Designing a nanobody against a RimJ/RimL family N-acetyltransferase

The target is a RimJ/RimL family protein N-acetyltransferase from Actinomycetes.

Target sequence: MTLLESKVVLRELGAADADAIAGWSRDEDFCRAAGWRIQPVEQHREFQRRLIADSPTDLLRLAAVQDGRLVGYVDLHGNDPHRRELGFLVGPREIWGQGLGMAVATVGIRYGFQVLGLKEICAEALEANRASIRILQRVGMTETGWGDMDTHLGRASRYRQFAIAAE

Starting nanobody, numbered sequentially along its chain: QVQLQESGGGLVQAGGSLRLSCAASGRIRSILFMGWYRQAPGKERELVATIYSDGSAKYADSVRGRFTIARDNAKNTVYLQMNSLNPEDTAVYYCNAIQWPSAGRPPEEYWGQGTQVTVSS

This is the structural model for those sequences.
């Protein structure tokens, strides 16, 4: 069985997940690549606890789990019953480059279509963030335009925007 | 990249009212919620009120019925109407906001510098 290879499942976040998610911020290279602030871990922990305990109505965050391990999360953002924006993250850098980003994005898209009944899911990634761009392309999204400017690893870059429709 | 600017604090007599404002500016995409915390001398910072993008609100027990939070999404501004103030409400009040900046970035938390509210007996 290839469970470890591709089997990512989504579940609700619990209070204990806040510590694990905040712990990813101890890796400064992770923070720079993922756009996380470099700040004391306790500030990340307090933020994650609040987000879990007091979830906004326009953001659904789900834990991404592989083989019992929290490996990341999926965001489905928006208040439109038919359309949300996808965010996704693989936390531990030691497991990057193993296809997990694509697996997490794939199950997030599936959840949006099958559980939330969405008709369309959009996403964006900075042009300079080649890994995320590649993932969005490989999960079958079609490029729809350009977004705002931002910074990736110290460089100015524009967002590329993508969407995928339900089958 | 988001800045929060509080206003409306000051000195007020017990039983009086104040209205705090907090305007968000900068790179704003989607503010998930805004709210107010306060910190009195010798105490930990505590939640006062939170308002979500759909207009629903949450209040600390100590202010329920006396304080009202409201949000102007077009101006990215949150207001805290504080009525029936008593000396226990004396604190520095901090504006807080969390936004979802984009699909490729984590939600971000921002704090204002704080505004002093002093309620005299």
């Amino acid at each position: 069985m290839t469970l470890l290879e591709s089997k990512v499942v989504l579940r609700e976040l619990g209070a204990a997940d806040a510590d694990a998610i905040a712990g990813w911020s101890r890796d400064e290279d992770f923070c720079r690549a993922a756009g996380w602030r470099i700040q004391p871990v306790e500030q990340h922990r307090e933020f994650q606890r609040r987000l879990i305990a007091d979830s906004p109505t326009d953001l659904l965050r789900l834990a991404a789990v592989q083989d019992g391990r929290l490996v990341g999360y999926v965001d489905l953002h928006g208040n439109d019953p038919h359309r949300r924006e996808l965010g996704f993250l693989v936390g531990p850098r030691e497991i990057w480059g193993q296809g997990l980003g694509m697996a997490v994005a794939t199950v997030g898209i599936r959840y949006g279509f099958q559980v939330l009944g969405l008709k369309e899911i959009c996403a964006e990634a900075l042009e300079a963030n080649r890994a995320s761009i590649r993932i969005l392309q490989r999960v079958g999204m079609t490029e729809t335009g350009w977004g705002d400017m931002d910074t990736h690893l110290g460089r100015a870059s524009r967002y590329r925007q993508f969407a995928i429709a339900a089958e | 990249q988001v800045q929060l600017q509080e206003s409306g604090g000051g000195l007020v007599q017990a039983g009086g009212s104040l209205r705090l404002s907090c305007a968000a500016s900068g790179r704003i995409r989607s503010i998930l919620f805004m709210g107010w915390y306060r910190q009195a001398p010798g105490k930990e910072r505590e939640l006062v009120a939170t308002i979500y993008s759909d207009g629903s609100a949450k209040y600390a027990d100590s202010v329920r019925g006396r304080f009202t939070i409201a949000r102007d999404n077009a101006k990215n501004t949150v207001y805290l109407q504080m009525n029936s103030l008593n000396p226990e409400d004396t604190a520095v009040y901090y504006c807080n906001a969390i936004q979802w900046p984009s699909a490729g970035r984590p939600p971000e938390e921002y704090w204002g510098q704080g505004t002093q509210v002093t309620v005299s007996s």

All structures and binding outcomes here are computed predictions, not measurements.

1. The first design changes binder Arg105 to Phe in CDR3, where the arginine forms a salt bridge with target Asp150. With this edit, predicted affinity falls sharply, and the starting sequence remains the working design. The ring lies against target Ala34, Gly35, Leu126 and His152, but this packing apparently cannot replace the charge pair.

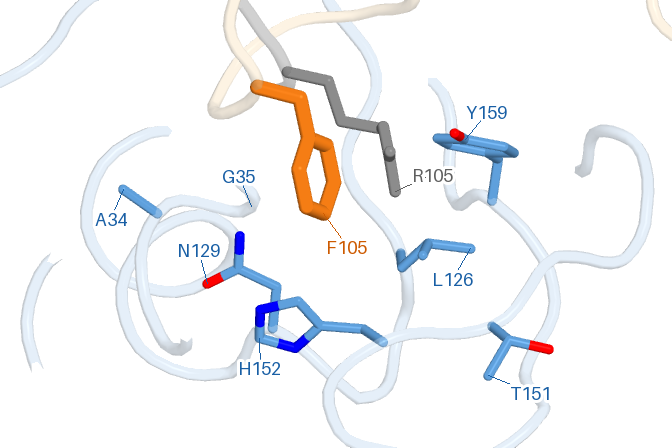
Arg105 to Phe near target Ala34, Gly35, Leu126 and His152, with the old side chain gray, the new one orange and target residues blue. Only one of the repeated predictions is pictured each time, with dashes for its possible hydrogen bonds; the discussion ignores those that don't recur across predictions.

2. Binder Asp54, in CDR2, touches and hydrogen-bonds to target Thr57. For the variant Asp54 to Thr, predicted affinity is lower than the working design's, so it is dropped. Threonine keeps the touch without the bond, and binder Arg27 loses its hydrogen bond to the backbone of target Met149. The position may prefer an acidic side chain.

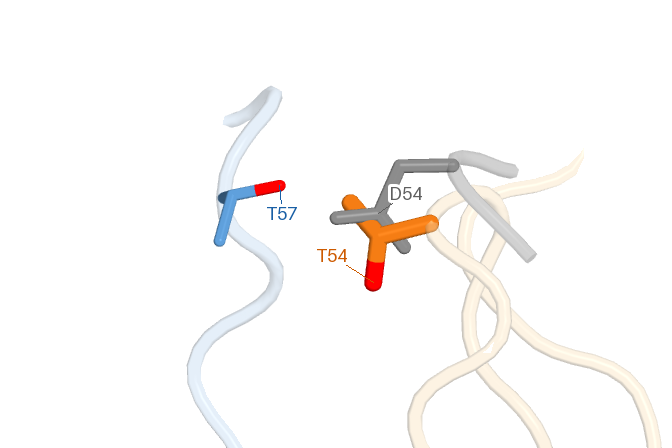
Asp54 to Thr beside target Thr57.

3. Tyr52 to Phe removes a hydroxyl from CDR2, where the tyrosine rests against target Asp54 and Pro56 and hydrogen-bonds to that aspartate. The binder is now predicted to bind more readily, and this becomes the working design. Phenylalanine keeps the packing without the bond, while binder Trp100 loses a hydrogen bond to target Asp75. The ring seems to be what counts, and the hydroxyl may not have repaid the cost of shedding water.

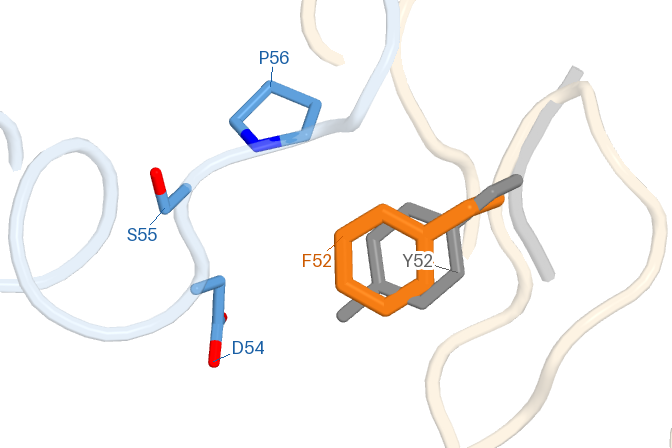
Tyr52 to Phe with target Asp54, Ser55 and Pro56.

4. Binder Glu109, in CDR3, forms a salt bridge with target Arg50, leans on Phe47 and hydrogen-bonds through its backbone to Arg37. Glu109 to Ile is predicted to be far looser than the working design and is discarded. Isoleucine retains only the Phe47 contact. The likely cost is the lost pairing with Arg50, together with the backbone bond.

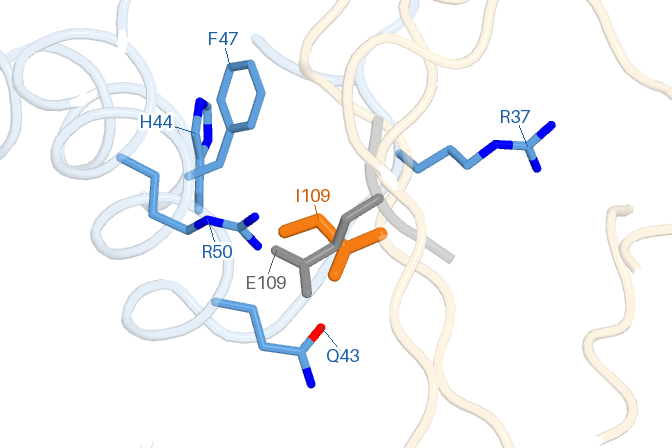
Glu109 to Ile among target Arg37, Phe47 and Arg50.

5. Trp100 to Phe shrinks a CDR3 ring that lies against target Leu59, His77 and Glu85. Predicted affinity falls, and tryptophan stays. Phenylalanine touches target Leu59, Asp75 and His77 but no longer Glu85. This partly polar site probably suits the broader indole, whose NH can also donate a hydrogen bond.

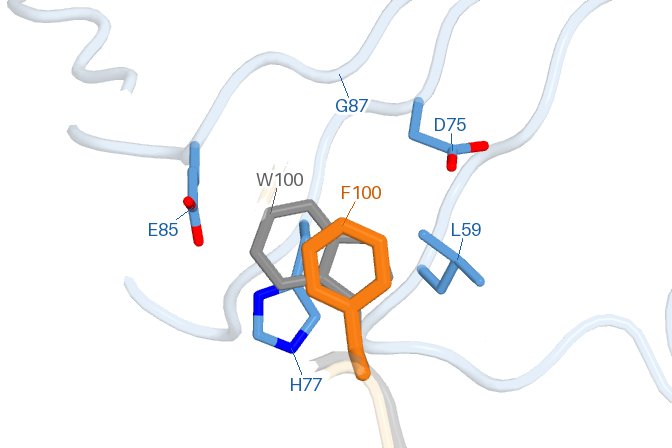
Trp100 to Phe with target Leu59, Asp75, His77 and Glu85.

6. In the working design, binder Phe33 of CDR1 contacts target Leu51. The variant Phe33 to Leu has higher predicted affinity and is carried forward alongside Phe52. Leucine only grazes target Asp54 and Pro56, while binder Asp54 settles against target Thr57. The contacts do not readily explain the gain, though a smaller side chain may let neighboring loops seat better.

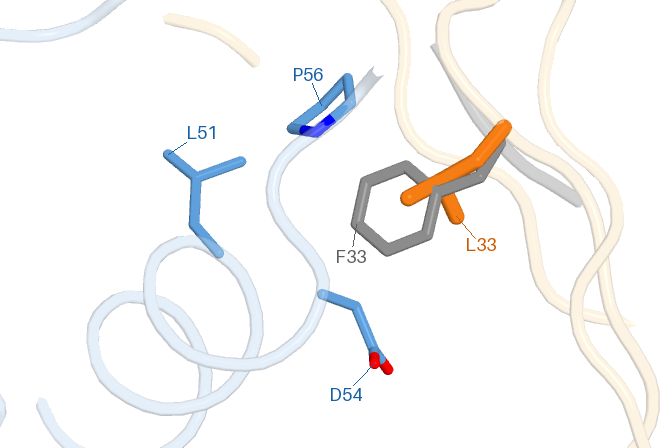
Phe33 to Leu near target Leu51, Asp54 and Pro56.

7. Arg105 to Ile revisits the CDR3 arginine, which now pairs with target Asp150 and hydrogen-bonds to the backbone of Thr151. The binder is expected to bind less readily, so arginine stays. Isoleucine sits against target Gly35 and Trp36 instead, and binder Trp100 and Ala103 lose hydrogen bonds to target Glu85. As with phenylalanine, nonpolar contact seems a poor exchange for the salt bridge.

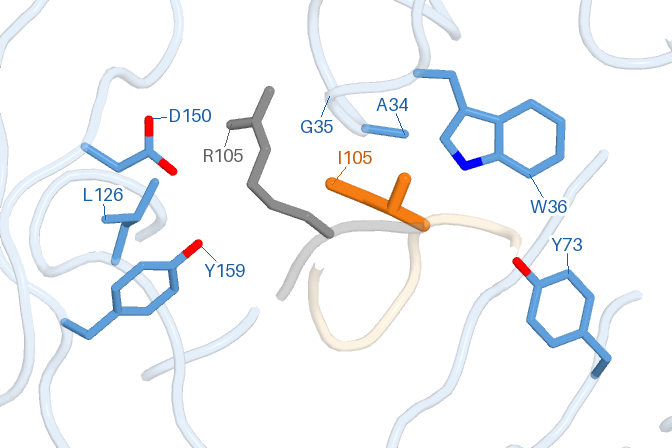
Arg105 to Ile with target Gly35, Trp36 and Asp150.

8. Binder Ser30, in CDR1, hydrogen-bonds to target His77. Ser30 to Gly is predicted to be looser than the working design and is set aside. Glycine hardly reaches the histidine, and binder Trp100 loses its hydrogen bonds to target His77 and Glu85. The serine hydroxyl may help organize this polar cluster, and glycine may also make the loop floppier.

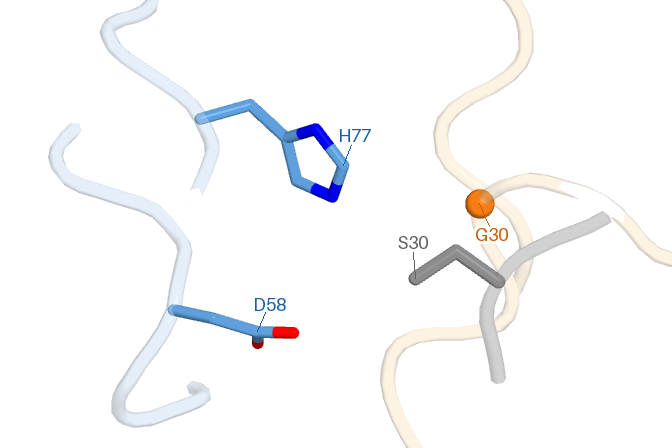
Ser30 to Gly beside target Asp58 and His77.

9. Leu32 to Phe enlarges a CDR1 side chain nestled against target Pro56 and Leu59. Predicted affinity drops steeply, and the edit is rejected. The ring keeps those partners and adds target Leu51, but binder Trp100 loses its contact with Leu59 and its hydrogen bonds to His77 and Glu85. The extra bulk probably crowds the tryptophan out of position.

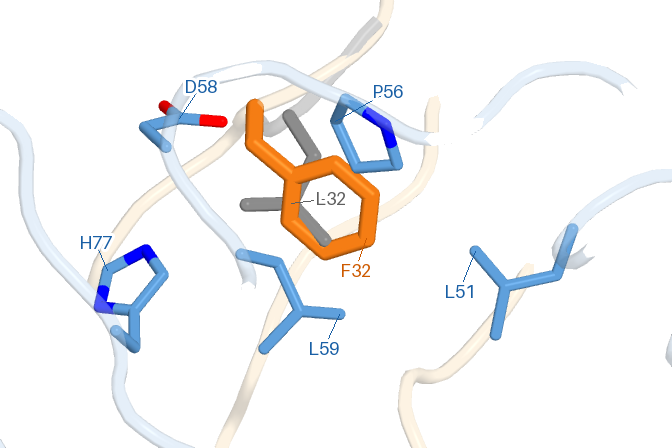
Leu32 to Phe among target Leu51, Pro56, Leu59 and His77.

10. Binder Ser56, in CDR2, only brushes target Thr57. For the variant Ser56 to Arg, predicted affinity is lower, so serine is retained. Arginine merely skims target Ser55 and Thr57, and binder Asp54 trades its packing against Thr57 for a hydrogen bond. The cause is unclear, but the long, charged side chain finds no firm partner.

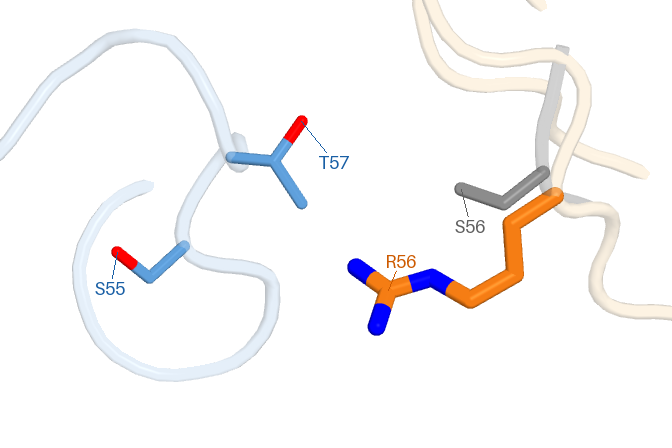
Ser56 to Arg near target Ser55 and Thr57.

11. Arg29 to Gly strips the side chain from a CDR1 residue that forms a salt bridge with target Glu124. The binder is predicted to bind less readily, and the working design stands. Glycine makes no lasting contact with the target, and the rest of the interface is unchanged, which points to the missing charge pair.

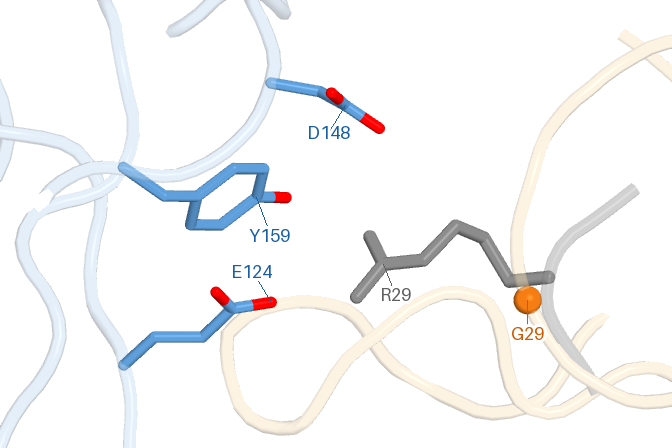
Arg29 to Gly with target Glu124, Asp148 and Tyr159.

12. Binder Asp54 in CDR2 currently rests against target Thr57. Asp54 to Glu is probably indistinguishable from the working design in predicted affinity and is not adopted. Glutamate keeps the contact and adds a hydrogen bond to Thr57. Set beside the threonine result, this suggests that the acidic group matters more than its exact reach.

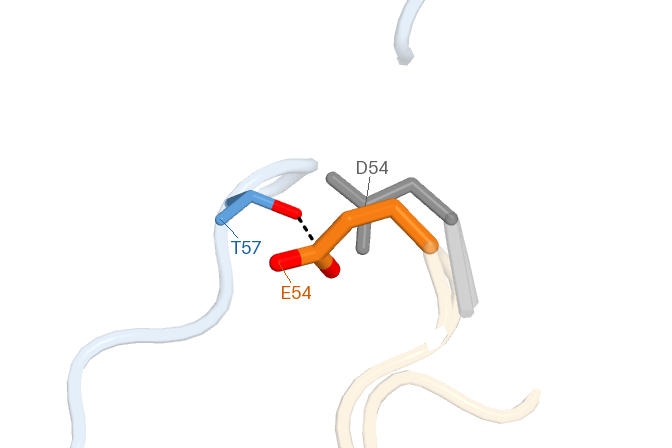
Asp54 to Glu beside target Thr57.

13. Arg29 to Lys puts a different base in place of the CDR1 arginine paired with target Glu124. Predicted affinity holds steady, and the working design keeps arginine. Lysine forms salt bridges with both target Glu124 and Asp148. Given the glycine result, positive charge appears to be the requirement, and another partner brings no evident benefit.

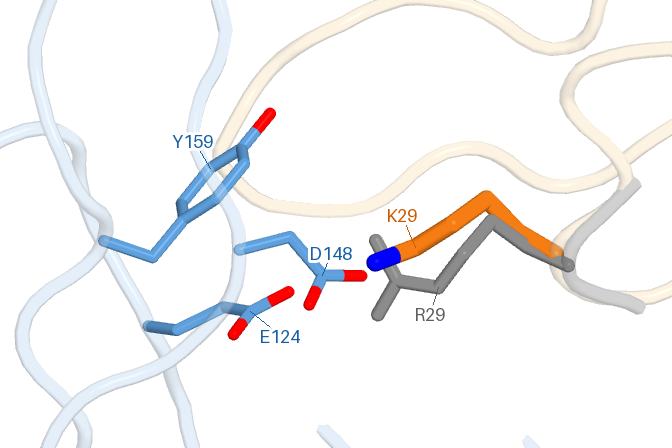
Arg29 to Lys with target Glu124 and Asp148.

14. Binder Pro107, in CDR3, lies in loose contact with target Phe47, Leu59, Arg61 and Asp75. The variant Pro107 to Met has lower predicted affinity and goes no further. Methionine does fit against target Phe47, Leu51 and Leu59, so the contacts alone do not explain the loss. Proline restricts the backbone and may hold CDR3 in a useful shape.

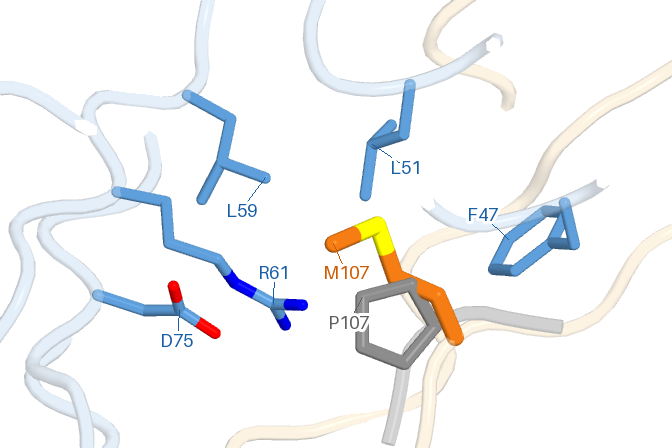
Pro107 to Met among target Phe47, Leu51, Leu59 and Arg61.

15. Glu108 to Tyr replaces a CDR3 acid that lies along target Arg37 and forms a salt bridge with it. The binder is expected to bind much as before, and the edit is not kept. Tyrosine still contacts Arg37 and hydrogen-bonds to the backbone of target Gly35. These interactions plausibly offset the lost charge pair.

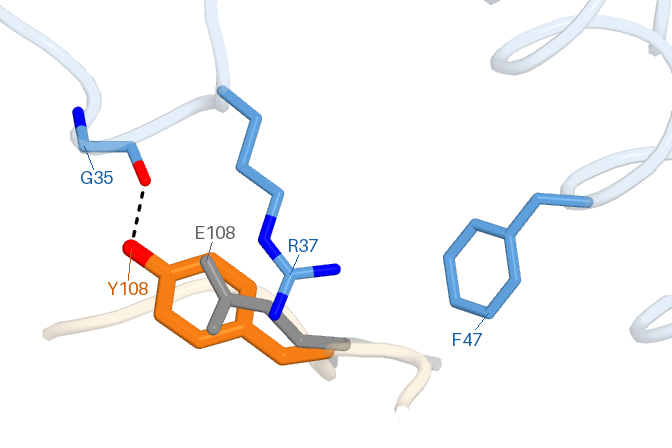
Glu108 to Tyr with target Gly35, Arg37 and Phe47.

16. Binder Glu109 in CDR3 still engages target Arg37, Phe47 and Arg50. Glu109 to Val is predicted to be much looser than the working design and is discarded. Valine scarcely meets Arg37 and loses the other partners, while binder Trp100 gives up its hydrogen bonds to target His77 and Glu85. Both valine and isoleucine lack the charge for Arg50, and their branching near the backbone may also disturb the bond to Arg37.

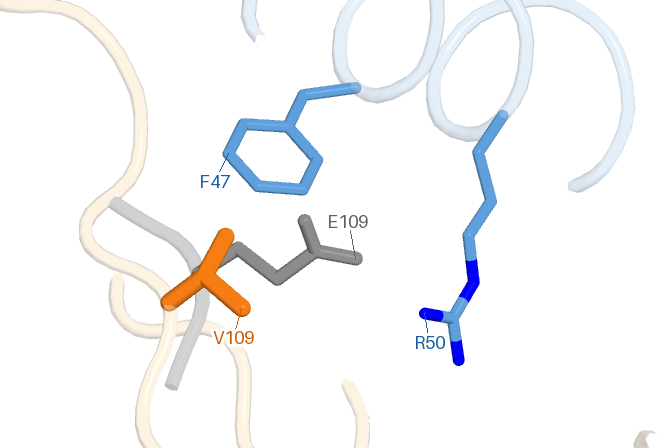
Glu109 to Val near target Phe47 and Arg50.

17. Ser102 to Ala takes the hydroxyl from a CDR3 residue that touches target Glu124 and Tyr159 and hydrogen-bonds to that tyrosine. Predicted affinity is about level, and serine remains. Alanine keeps only the packing against Tyr159, so the hydrogen bond seems to contribute little.

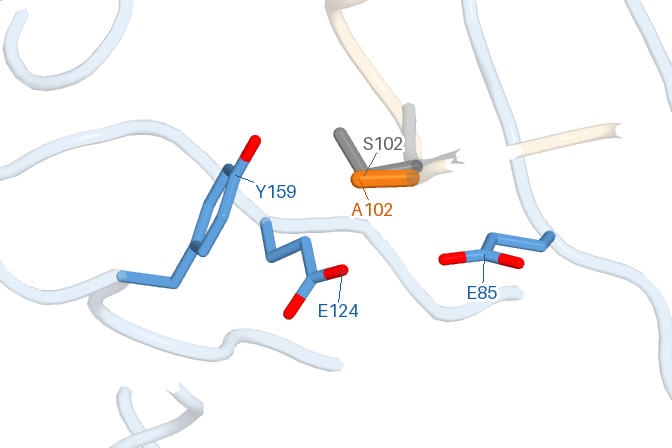
Ser102 to Ala with target Glu85, Glu124 and Tyr159.

18. Binder Gly104, in CDR3, sits just within reach of target Ala34 and Glu124. For the variant Gly104 to Arg, predicted affinity is lower, and the edit is dropped. Arginine hydrogen-bonds to target His152 and the Ala33 backbone, and lies against Leu126 and Tyr159. However, binder Ala103 loses its backbone bond to target Glu85, and binder Pro106 leaves target Gly35. Accommodating the side chain probably distorts the loop.

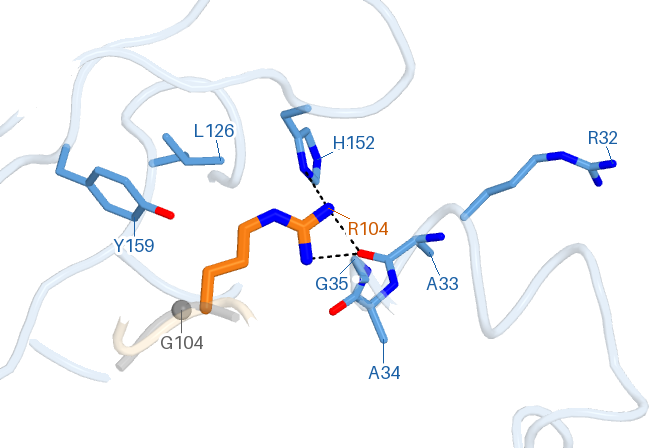
Gly104 to Arg among target Ala33, Leu126, His152 and Tyr159.

The best design overall carries Tyr52 to Phe and Phe33 to Leu. It is predicted to bind far better than the starting nanobody, and its interface is modelled with confidence.

Final sequence: QVQLQESGGGLVQAGGSLRLSCAASGRIRSILLMGWYRQAPGKERELVATIFSDGSAKYADSVRGRFTIARDNAKNTVYLQMNSLNPEDTAVYYCNAIQWPSAGRPPEEYWGQGTQVTVSS

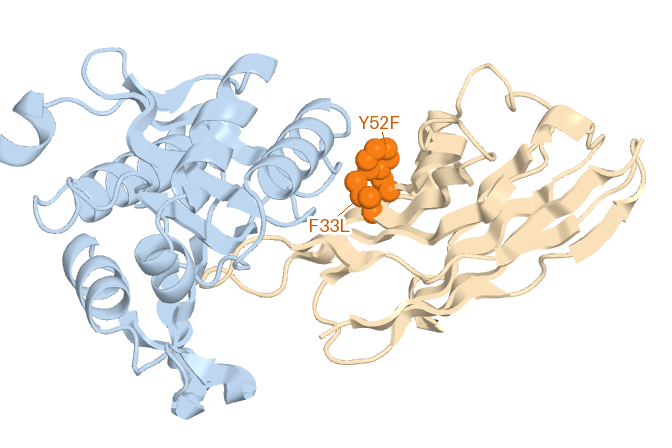
The final complex, with the target pale blue, the binder pale orange and the changed side chains, Leu33 and Phe52, as orange spheres.

The predictions favor a binder that matches this target's charges: glutamate at binder position 109 for target Arg50, arginine at 105 for target Asp150, and arginine or lysine at 29 for target Glu124. Binder position 54, beside target Thr57, accepts either acid. Near the target's Leu59, His77 and Glu85, they favor binder Trp100, accompanied by a small hydrogen-bonding serine at 30 and leucine at 32. Around target Pro56, they prefer a plain aromatic ring at binder position 52 and the smaller leucine at 33. Binder positions 102 and 108 are more forgiving, tolerating alanine and tyrosine respectively.

The predictions argue against hydrophobic replacements at binder positions 105 and 109, glycine at 29 or 30, extra bulk at 32, and arginine at 56. They also favor preserving Gly104 and Pro107, which probably shape CDR3. On this surface, added contacts often accompany weaker predicted binding when they come at the expense of a key charge pair or the fit of a neighboring residue.